Edits to a nanobody designed against FlgN

The target is the FlgN protein of Clostridium: MIKDLKSVLKQEINIVNNLLDLLEEQHSYLVNQEVFNLDSIISKIEVVGKALAKEETKRRTLLNDKTMSSLLLEFGEDTELEELYKGLLTLLENVKTQKDSNDLIIKQTLSYTNSMLNMLKPRKENNTYNVNGKFKK

The starting nanobody, numbered sequentially along its chain, is: QVQLQESGGGLVQPGGSLRLSCAASGSGFRVSYLGWYRQAPGKQREPVAISPFGDSTIYAEPVKGRFTISRDNAQNKVYLQMNSLKPEDTAVYYCWLRNVVGSSESWGQGTQVTVSS

Co-folded model of the target and the binder:
């Protein structure tokens, strides 16, 4: 069990590190307004997120309703297991921070884009029709 | 493969300070154990300071309280601040990295630190 748990933690660390790299890449595209790269990076982030969820499920299955904290208290002399888990938690906090920062920029970018589209509309644009011929706001 | 390059060594008087820097190239720095080792003439290479992947640091007993390891994951650098230097600290200092996922290790070429009057 401990060997398998270390293996899963190492894999989770690898996946979370990859996710953080992608989020940092996304941040660069957002701040530099490289809009053509944004669609591709979102797809990559989703794939890696699914891989992380798989590995988290493996870890929960190995733990069988125990928490990592309770297991570390029972096996307190395994310093590698503790280092792996604390390291994973730190990486996850960094992911959360980067994701929150990116989400804020996305919201600001959408607001700016909507403002620009409104400015570019003709001043006397009067009628917008949908497929049913009704006016649409 | 990670490549390591140390800098900051030199000659210093006892009680002085030096700051060693190690620049890493390649991937995986953020998820690696990092450290500094040293080798005095005629002695085996020994650990000085290790920054495990987590938040714990480990120092060899002779350097506790005098040396501080730190890491900068954004710039892929690890540092060793060496204060209150003693002649017995004279050695070639090596930067060390081990990826936590694999078993690969990387070593720098070393930088000389000489502490003498």
């Amino acid at each position: 069990m401990i060997k398998d748990l270390k293996s899963v933690l190492k894999q989770e660390i690898n996946i979370v590190n990859n996710l953080l790299d992608l989020l940092e890449e996304q941040h660069s595209y957002l701040v530099n307004q490289e809009v053509f790269n944004l669609d591709s990076i979102i797809s990559k982030i989703e794939v890696v997120g699914k891989a992380l969820a798989k590995e988290e499920t493996k870890r929960r299955t190995l733990l069988n309703d125990k928490t990592m904290s309770s297991l570390l208290l029972e096996f307190g002399e395994d310093t590698e297991l503790e280092e792996l888990y604390k390291g994973l938690l730190t990486l996850l906090e960094n992911v959360k921070t980067q994701k929150d920062s990116n989400d804020l920029i996305i919201k600001q970018t959408l607001s700016y884009t909507n403002s620009m589209l409104n400015m570019l509309k003709p001043r006397k644009e009067n009628n917008t029709y949908n497929v049913n011929g009704k006016f649409k706001k | 493969q990670v490549q390591l390059q140390e800098s900051g060594g030199g000659l210093v008087q006892p009680g002085g300070s030096l700051r060693l820097s190690c620049a890493a190239s390649g991937s995986g720095f953020r998820v690696s154990y990092l450290g500094w080792y040293r080798q005095a003439p005629g002695k085996q290479r020994e650990p000085v300071a290790i920054s495990p992947f987590g938040d714990s640091t480990i120092y060899a007993e002779p350097v506790k309280g005098r040396f501080t390891i730190s890491r900068d994951n954004a710039q892929n650098k690890v540092y060793l601040q060496m204060n209150s230097l003693k002649p017995e600290d004279t050695a070639v200092y090596y930067c060390w990295l081990r990826n936590v996922v694999g078993s690969s290790e990387s070593w720098g070429q070393g930088t000389q630190v000489t502490v003498s009057s």

All structures and effects here are computed predictions, and none has been measured in a laboratory.

Mutant 1 has asparagine in place of Arg30, a nanobody CDR1 residue that hydrogen-bonds to target Asn17, lies against Leu20 and Leu91, and forms salt bridges with Asp21 and Glu24. The edit is predicted to destabilize the complex greatly, leaving no reliable pose. A short, neutral side chain probably cannot replace arginine's reach and charge. The starting design remains the parent sequence, which changes only when a mutant improves on it.

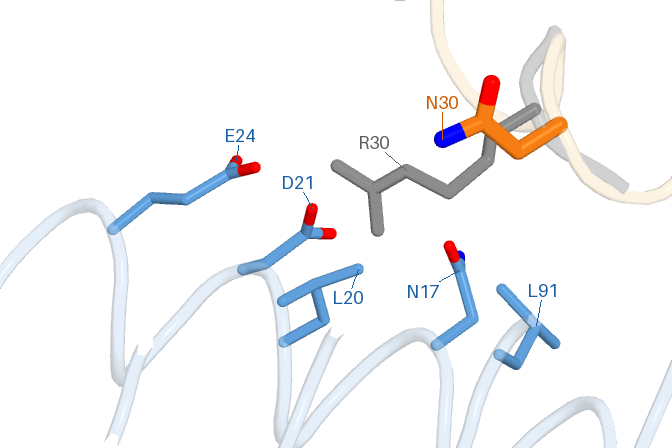
Asparagine in place of Arg30, overlaid on the parent's pose near Asn17, Asp21 and Glu24, with the old side chain gray, the new one orange and target residues blue. In every panel, a dashed line is a polar contact in that particular model; only those that persist from model to model count as bonds in the text.

Mutant 2 carries threonine in place of Val101, which sits in CDR3 and rests against target Asn14. It is predicted to bind far more weakly, and its placement is uncertain. Threonine has nearly valine's shape, so the likely problem is its hydroxyl at a position that prefers a nonpolar surface.

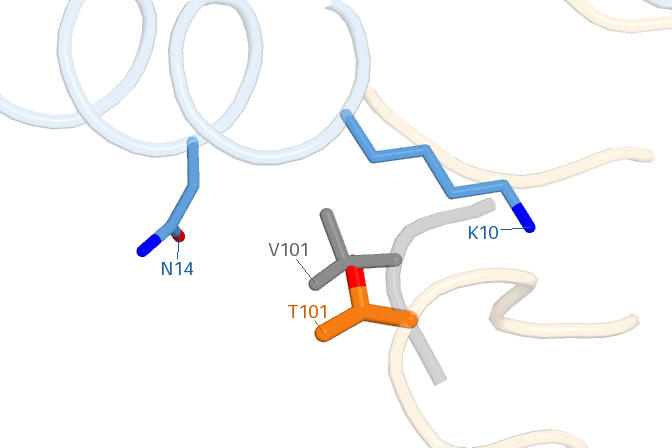
Threonine in place of Val101, overlaid on the parent's pose near target Lys10 and Asn14.

Mutant 3 puts tyrosine in place of Phe53, the CDR2 residue whose ring covers target Ile13, Gly87 and Leu91. A large destabilization is predicted, with no dependable pose. The added hydroxyl may lack both room and a hydrogen-bond partner in this hydrophobic patch.

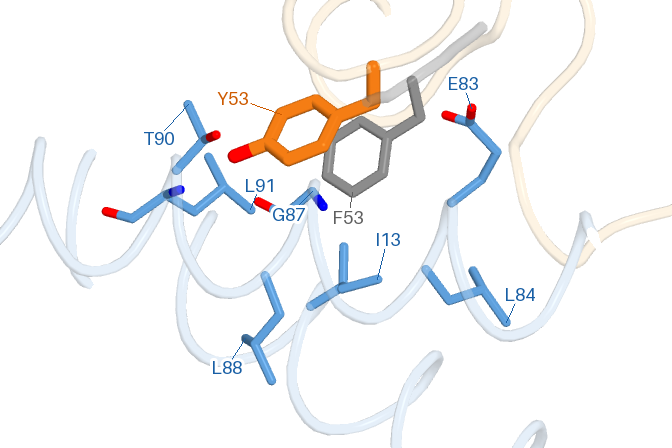
Tyrosine in place of Phe53, overlaid on the parent's pose near target Ile13, Gly87 and Leu91.

Mutant 4 has leucine in place of Val101, the CDR3 contact with target Asn14. The model predicts weaker binding and cannot place the nanobody with confidence. The loss is smaller than with threonine, which suggests that nonpolar character helps but that valine's compact shape also matters.

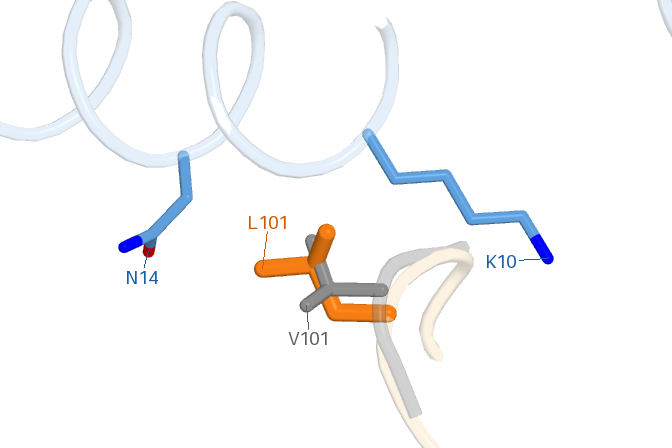
Leucine in place of Val101, with target Lys10 and Asn14.

Mutant 5 introduces glutamate in place of Gly54, a CDR2 residue that only grazes target Glu83 and Gly87. This is predicted to destabilize the complex severely, and no trustworthy pose emerges. The loop may need glycine's backbone freedom or close approach to the helix, and a negative charge near Glu83 could add to the cost.

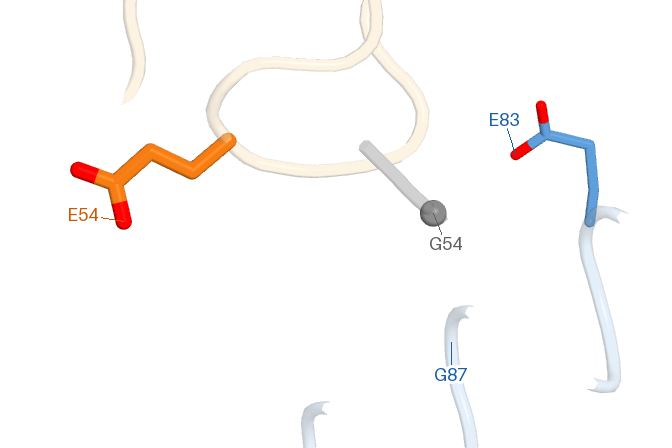
Glutamate in place of Gly54, overlaid on the parent's pose near target Glu83 and Gly87.

Mutant 6 carries tyrosine in place of Val31, which lies in CDR1 against target Ile13 and Asn17. Predicted binding is much weaker, and the nanobody finds no convincing position. The aromatic ring is probably too large for the space that valine fills.

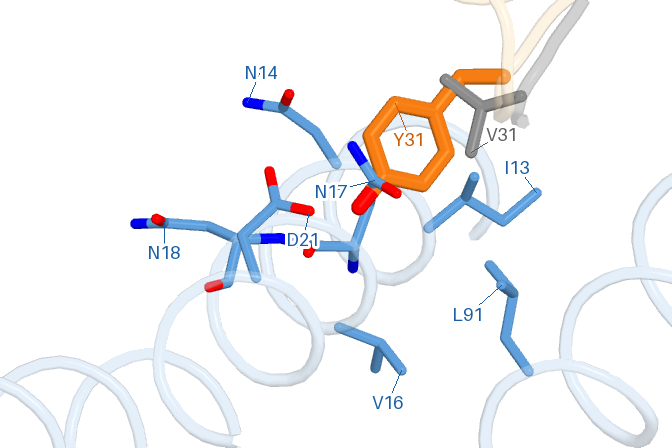
Tyrosine in place of Val31, overlaid on the parent's pose near target Ile13 and Asn17.

Mutant 7 has glycine in place of Asp55, a CDR2 residue with no lasting target contact. It is predicted to bind more tightly and becomes the parent sequence. Gly55 just brushes target Lys86. Target Glu83 loses its hydrogen bond with nanobody Ser56, but now hydrogen-bonds to and packs against Tyr33. Glycine may let the loop settle differently, and removing an acid near Glu83 may ease repulsion.

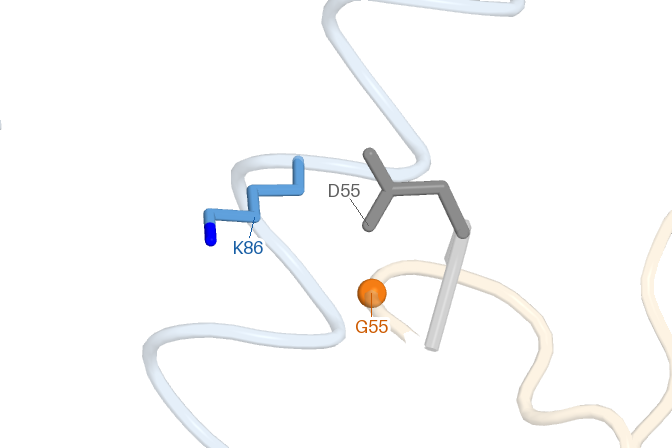
Glycine in place of Asp55, with target Lys86.

Mutant 8 puts asparagine in place of Gly54, which in the new parent lightly touches target Glu83, Lys86 and Gly87. The complex is predicted to be strongly destabilized, with no reliable pose. Asparagine is neutral, so charge alone is unlikely to explain this position's sensitivity.

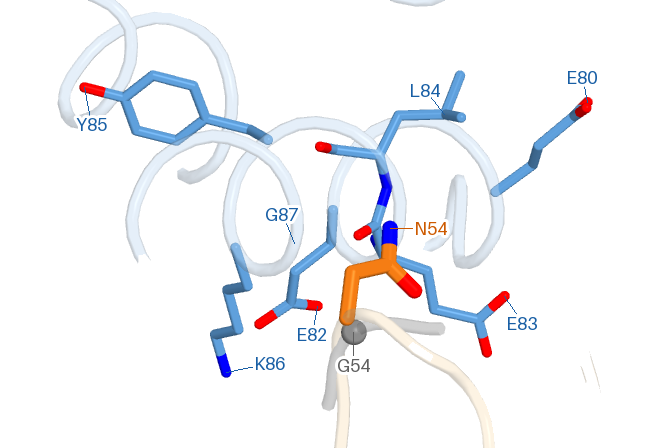
Asparagine in place of Gly54, overlaid on the parent's pose near target Glu83, Lys86 and Gly87.

Mutant 9 has isoleucine in place of Val31, the CDR1 contact with target Ile13 and Asn17. Predicted binding is essentially unchanged, and the parent sequence keeps valine. Ile31 retains these contacts and also reaches Leu91, while nanobody Tyr33 no longer packs against Glu83. The site appears to accept a slightly larger aliphatic group without rewarding it.

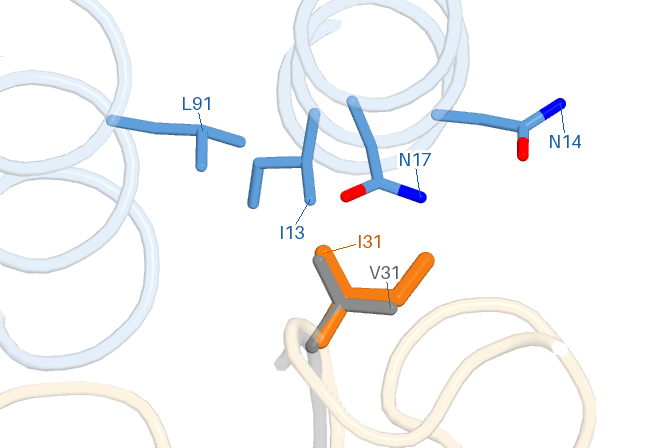
Isoleucine in place of Val31, with target Ile13, Asn17 and Leu91.

Mutant 10 carries threonine in place of Gly54, at the loop's light contact with target Glu83, Lys86 and Gly87. It is predicted to bind much more weakly, and its pose is unresolved. Threonine branches next to the backbone and may be poorly suited to the conformation that glycine adopts.

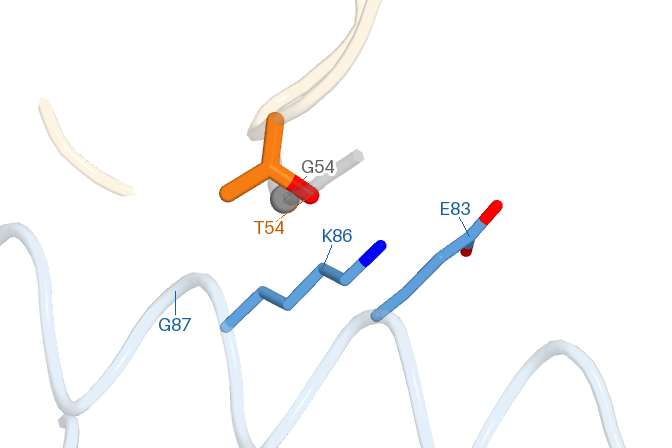
Threonine in place of Gly54, with target Glu83, Lys86 and Gly87.

Mutant 11 introduces lysine in place of Val101, beside target Asn14. The prediction is a large destabilization with no credible pose. As with threonine, a polar group seems unwelcome here, and nearby target Lys10 could repel the added charge.

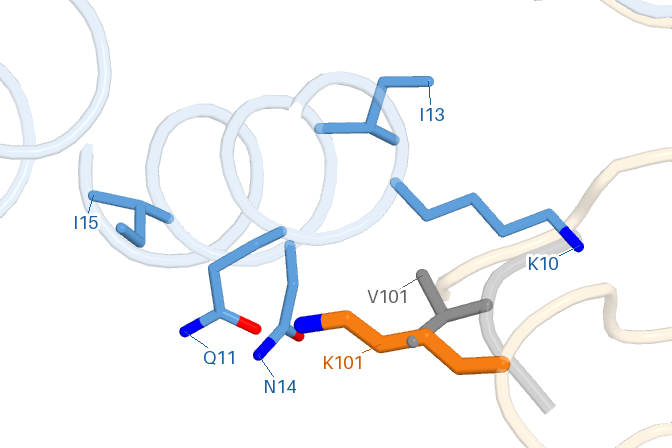
Lysine in place of Val101, overlaid on the parent's pose near target Lys10, Ile13 and Asn14.

Mutant 12 has asparagine in place of Tyr33, the CDR1 residue that hydrogen-bonds to and lies against target Glu83. The edit is predicted to stabilize the complex and is carried into the parent sequence. Asn33 makes only slight contact with Glu83, but in CDR3, Val100 now packs against target Leu84 and Val101 against Ile13. Removing the large ring plausibly lets CDR3 approach these hydrophobic residues, a gain that seems to outweigh the lost hydrogen bond.

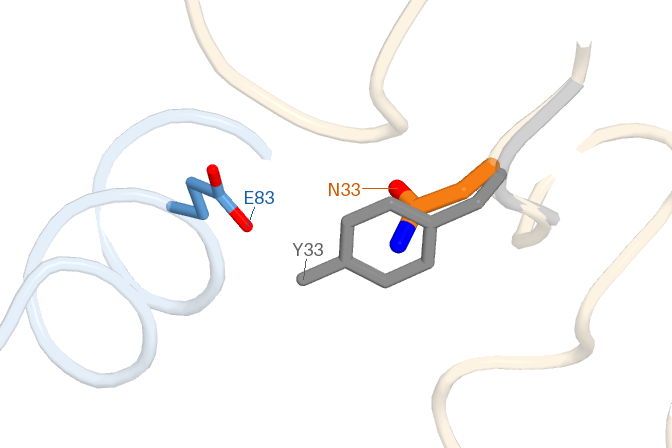
Asparagine in place of Tyr33, with target Glu83.

Mutant 13 puts threonine in place of Gly54 in the parent containing Asn33, where the glycine still skims target Glu83, Lys86 and Gly87. Far weaker binding is predicted. Thr54 presses against Gly87, and nanobody Val100 loses its contact with Leu84. The side chain may shift the nanobody enough to loosen CDR3.

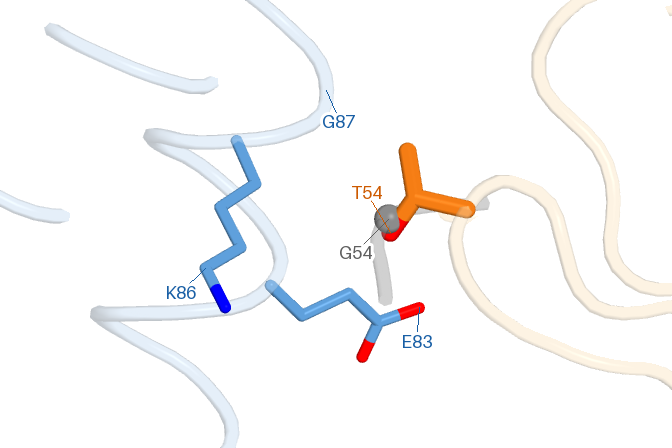
Threonine in place of Gly54, with target Glu83, Lys86 and Gly87.

Mutant 14 carries tyrosine in place of Gly54, next to the same target residues. It is predicted to destabilize the complex, though less than threonine does. Tyr54 packs against Glu83, Lys86 and Gly87, while Val100 again comes away from Leu84. The ring's contacts may partly repay the cost of replacing glycine, so the penalty does not appear to follow size alone.

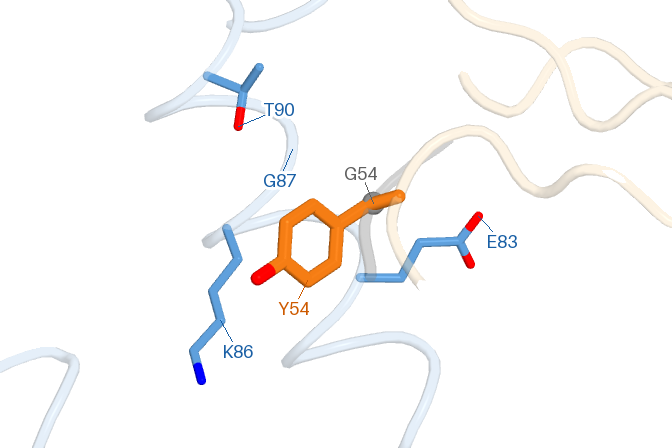
Tyrosine in place of Gly54, with target Glu83, Lys86, Gly87 and Thr90.

Mutant 15 has methionine in place of Val101, which now rests on both Ile13 and Asn14 of the target. This mutant is predicted to bind more weakly. Met101 keeps Asn14 but exchanges Ile13 for Lys10. The longer chain apparently extends past the hydrophobic contact that valine makes.

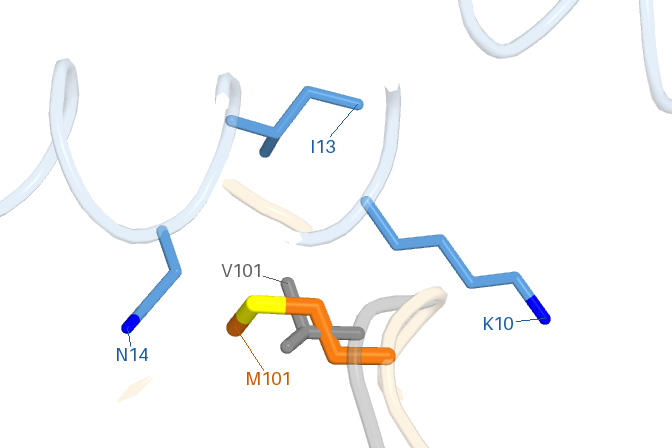
Methionine in place of Val101, with target Lys10, Ile13 and Asn14.

Mutant 16 introduces lysine in place of Gly54, close to target Glu83, Lys86 and Gly87. The model predicts a severe destabilization and gives no firm pose. Although lysine could in principle pair with Glu83, neither charge is tolerated here, which points to a constraint of local geometry.

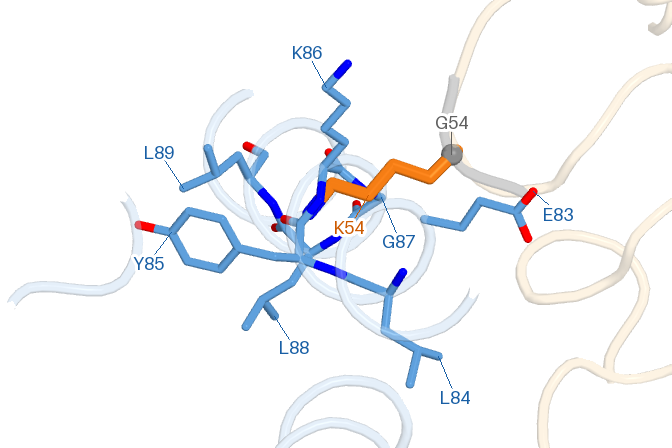
Lysine in place of Gly54, overlaid on the parent's pose near target Glu83, Lys86 and Gly87.

Mutant 17 has lysine in place of Ile58, a CDR2 residue that makes no consistent contact with the target. It is predicted to bind more tightly and becomes the parent sequence. Lys58 forms a salt bridge with target Glu83. From this position, a long basic side chain can probably reach the acid without disturbing the existing packing.

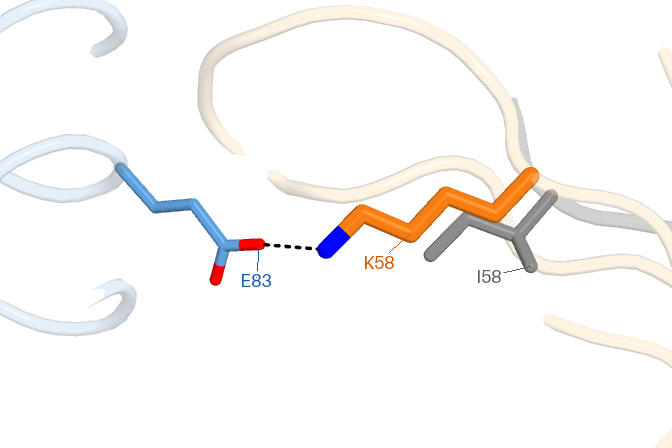
Lysine in place of Ile58, with target Glu83.

Mutant 18 puts threonine in place of Gly54 in the parent containing Lys58, with the glycine still in faint contact with target Glu83, Lys86 and Gly87. The complex is predicted to be greatly destabilized. Thr54 hydrogen-bonds to the backbone of Glu83 and packs against Gly87, but the Lys58 salt bridge and the contact between Val100 and Leu84 both disappear. The local gain seems to cost more valuable interactions elsewhere.

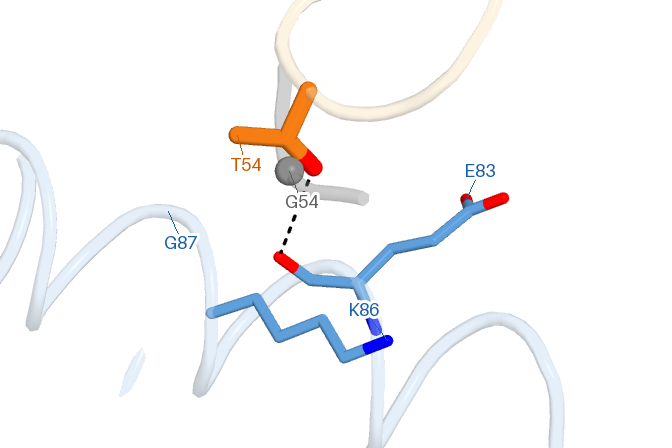
Threonine in place of Gly54, with target Glu83, Lys86 and Gly87.

The best design is mutant 17, which combines glycine in place of Asp55, asparagine in place of Tyr33 and lysine in place of Ile58. It has a confidently modelled interface and is predicted to bind far more tightly than the starting nanobody. Its sequence is: QVQLQESGGGLVQPGGSLRLSCAASGSGFRVSNLGWYRQAPGKQREPVAISPFGGSTKYAEPVKGRFTISRDNAQNKVYLQMNSLKPEDTAVYYCWLRNVVGSSESWGQGTQVTVSS

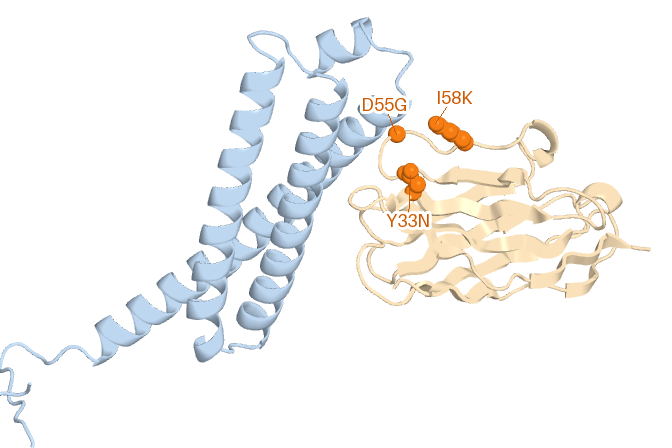
The final complex, with the target pale blue, the nanobody pale orange and the side chains that differ from the start as orange spheres.

Against this helical face of FlgN, the predictions favor a hydrophobic center flanked by positive charges. Nanobody Phe53 covers target Ile13, Leu84, Gly87 and Leu91. Compact aliphatic residues surround it, with valine or isoleucine at position 31 against Ile13 and Asn17, Val100 against Ile13 and Leu84, and Val101 against Ile13 and Asn14. On one side, Arg30 hydrogen-bonds to target Asn17 and pairs with Asp21 and Glu24. On the other, Lys58 pairs with target Glu83, against which nanobody Pro52 also packs.

The predictions also favor leaving room, with glycine at nanobody positions 54 and 55 and asparagine rather than tyrosine at 33. They disfavor every tested replacement of Gly54, a short neutral residue at 30, tyrosine at 31 or 53, and polar or longer side chains at 101. A new contact is best avoided if it comes at the expense of CDR3 packing.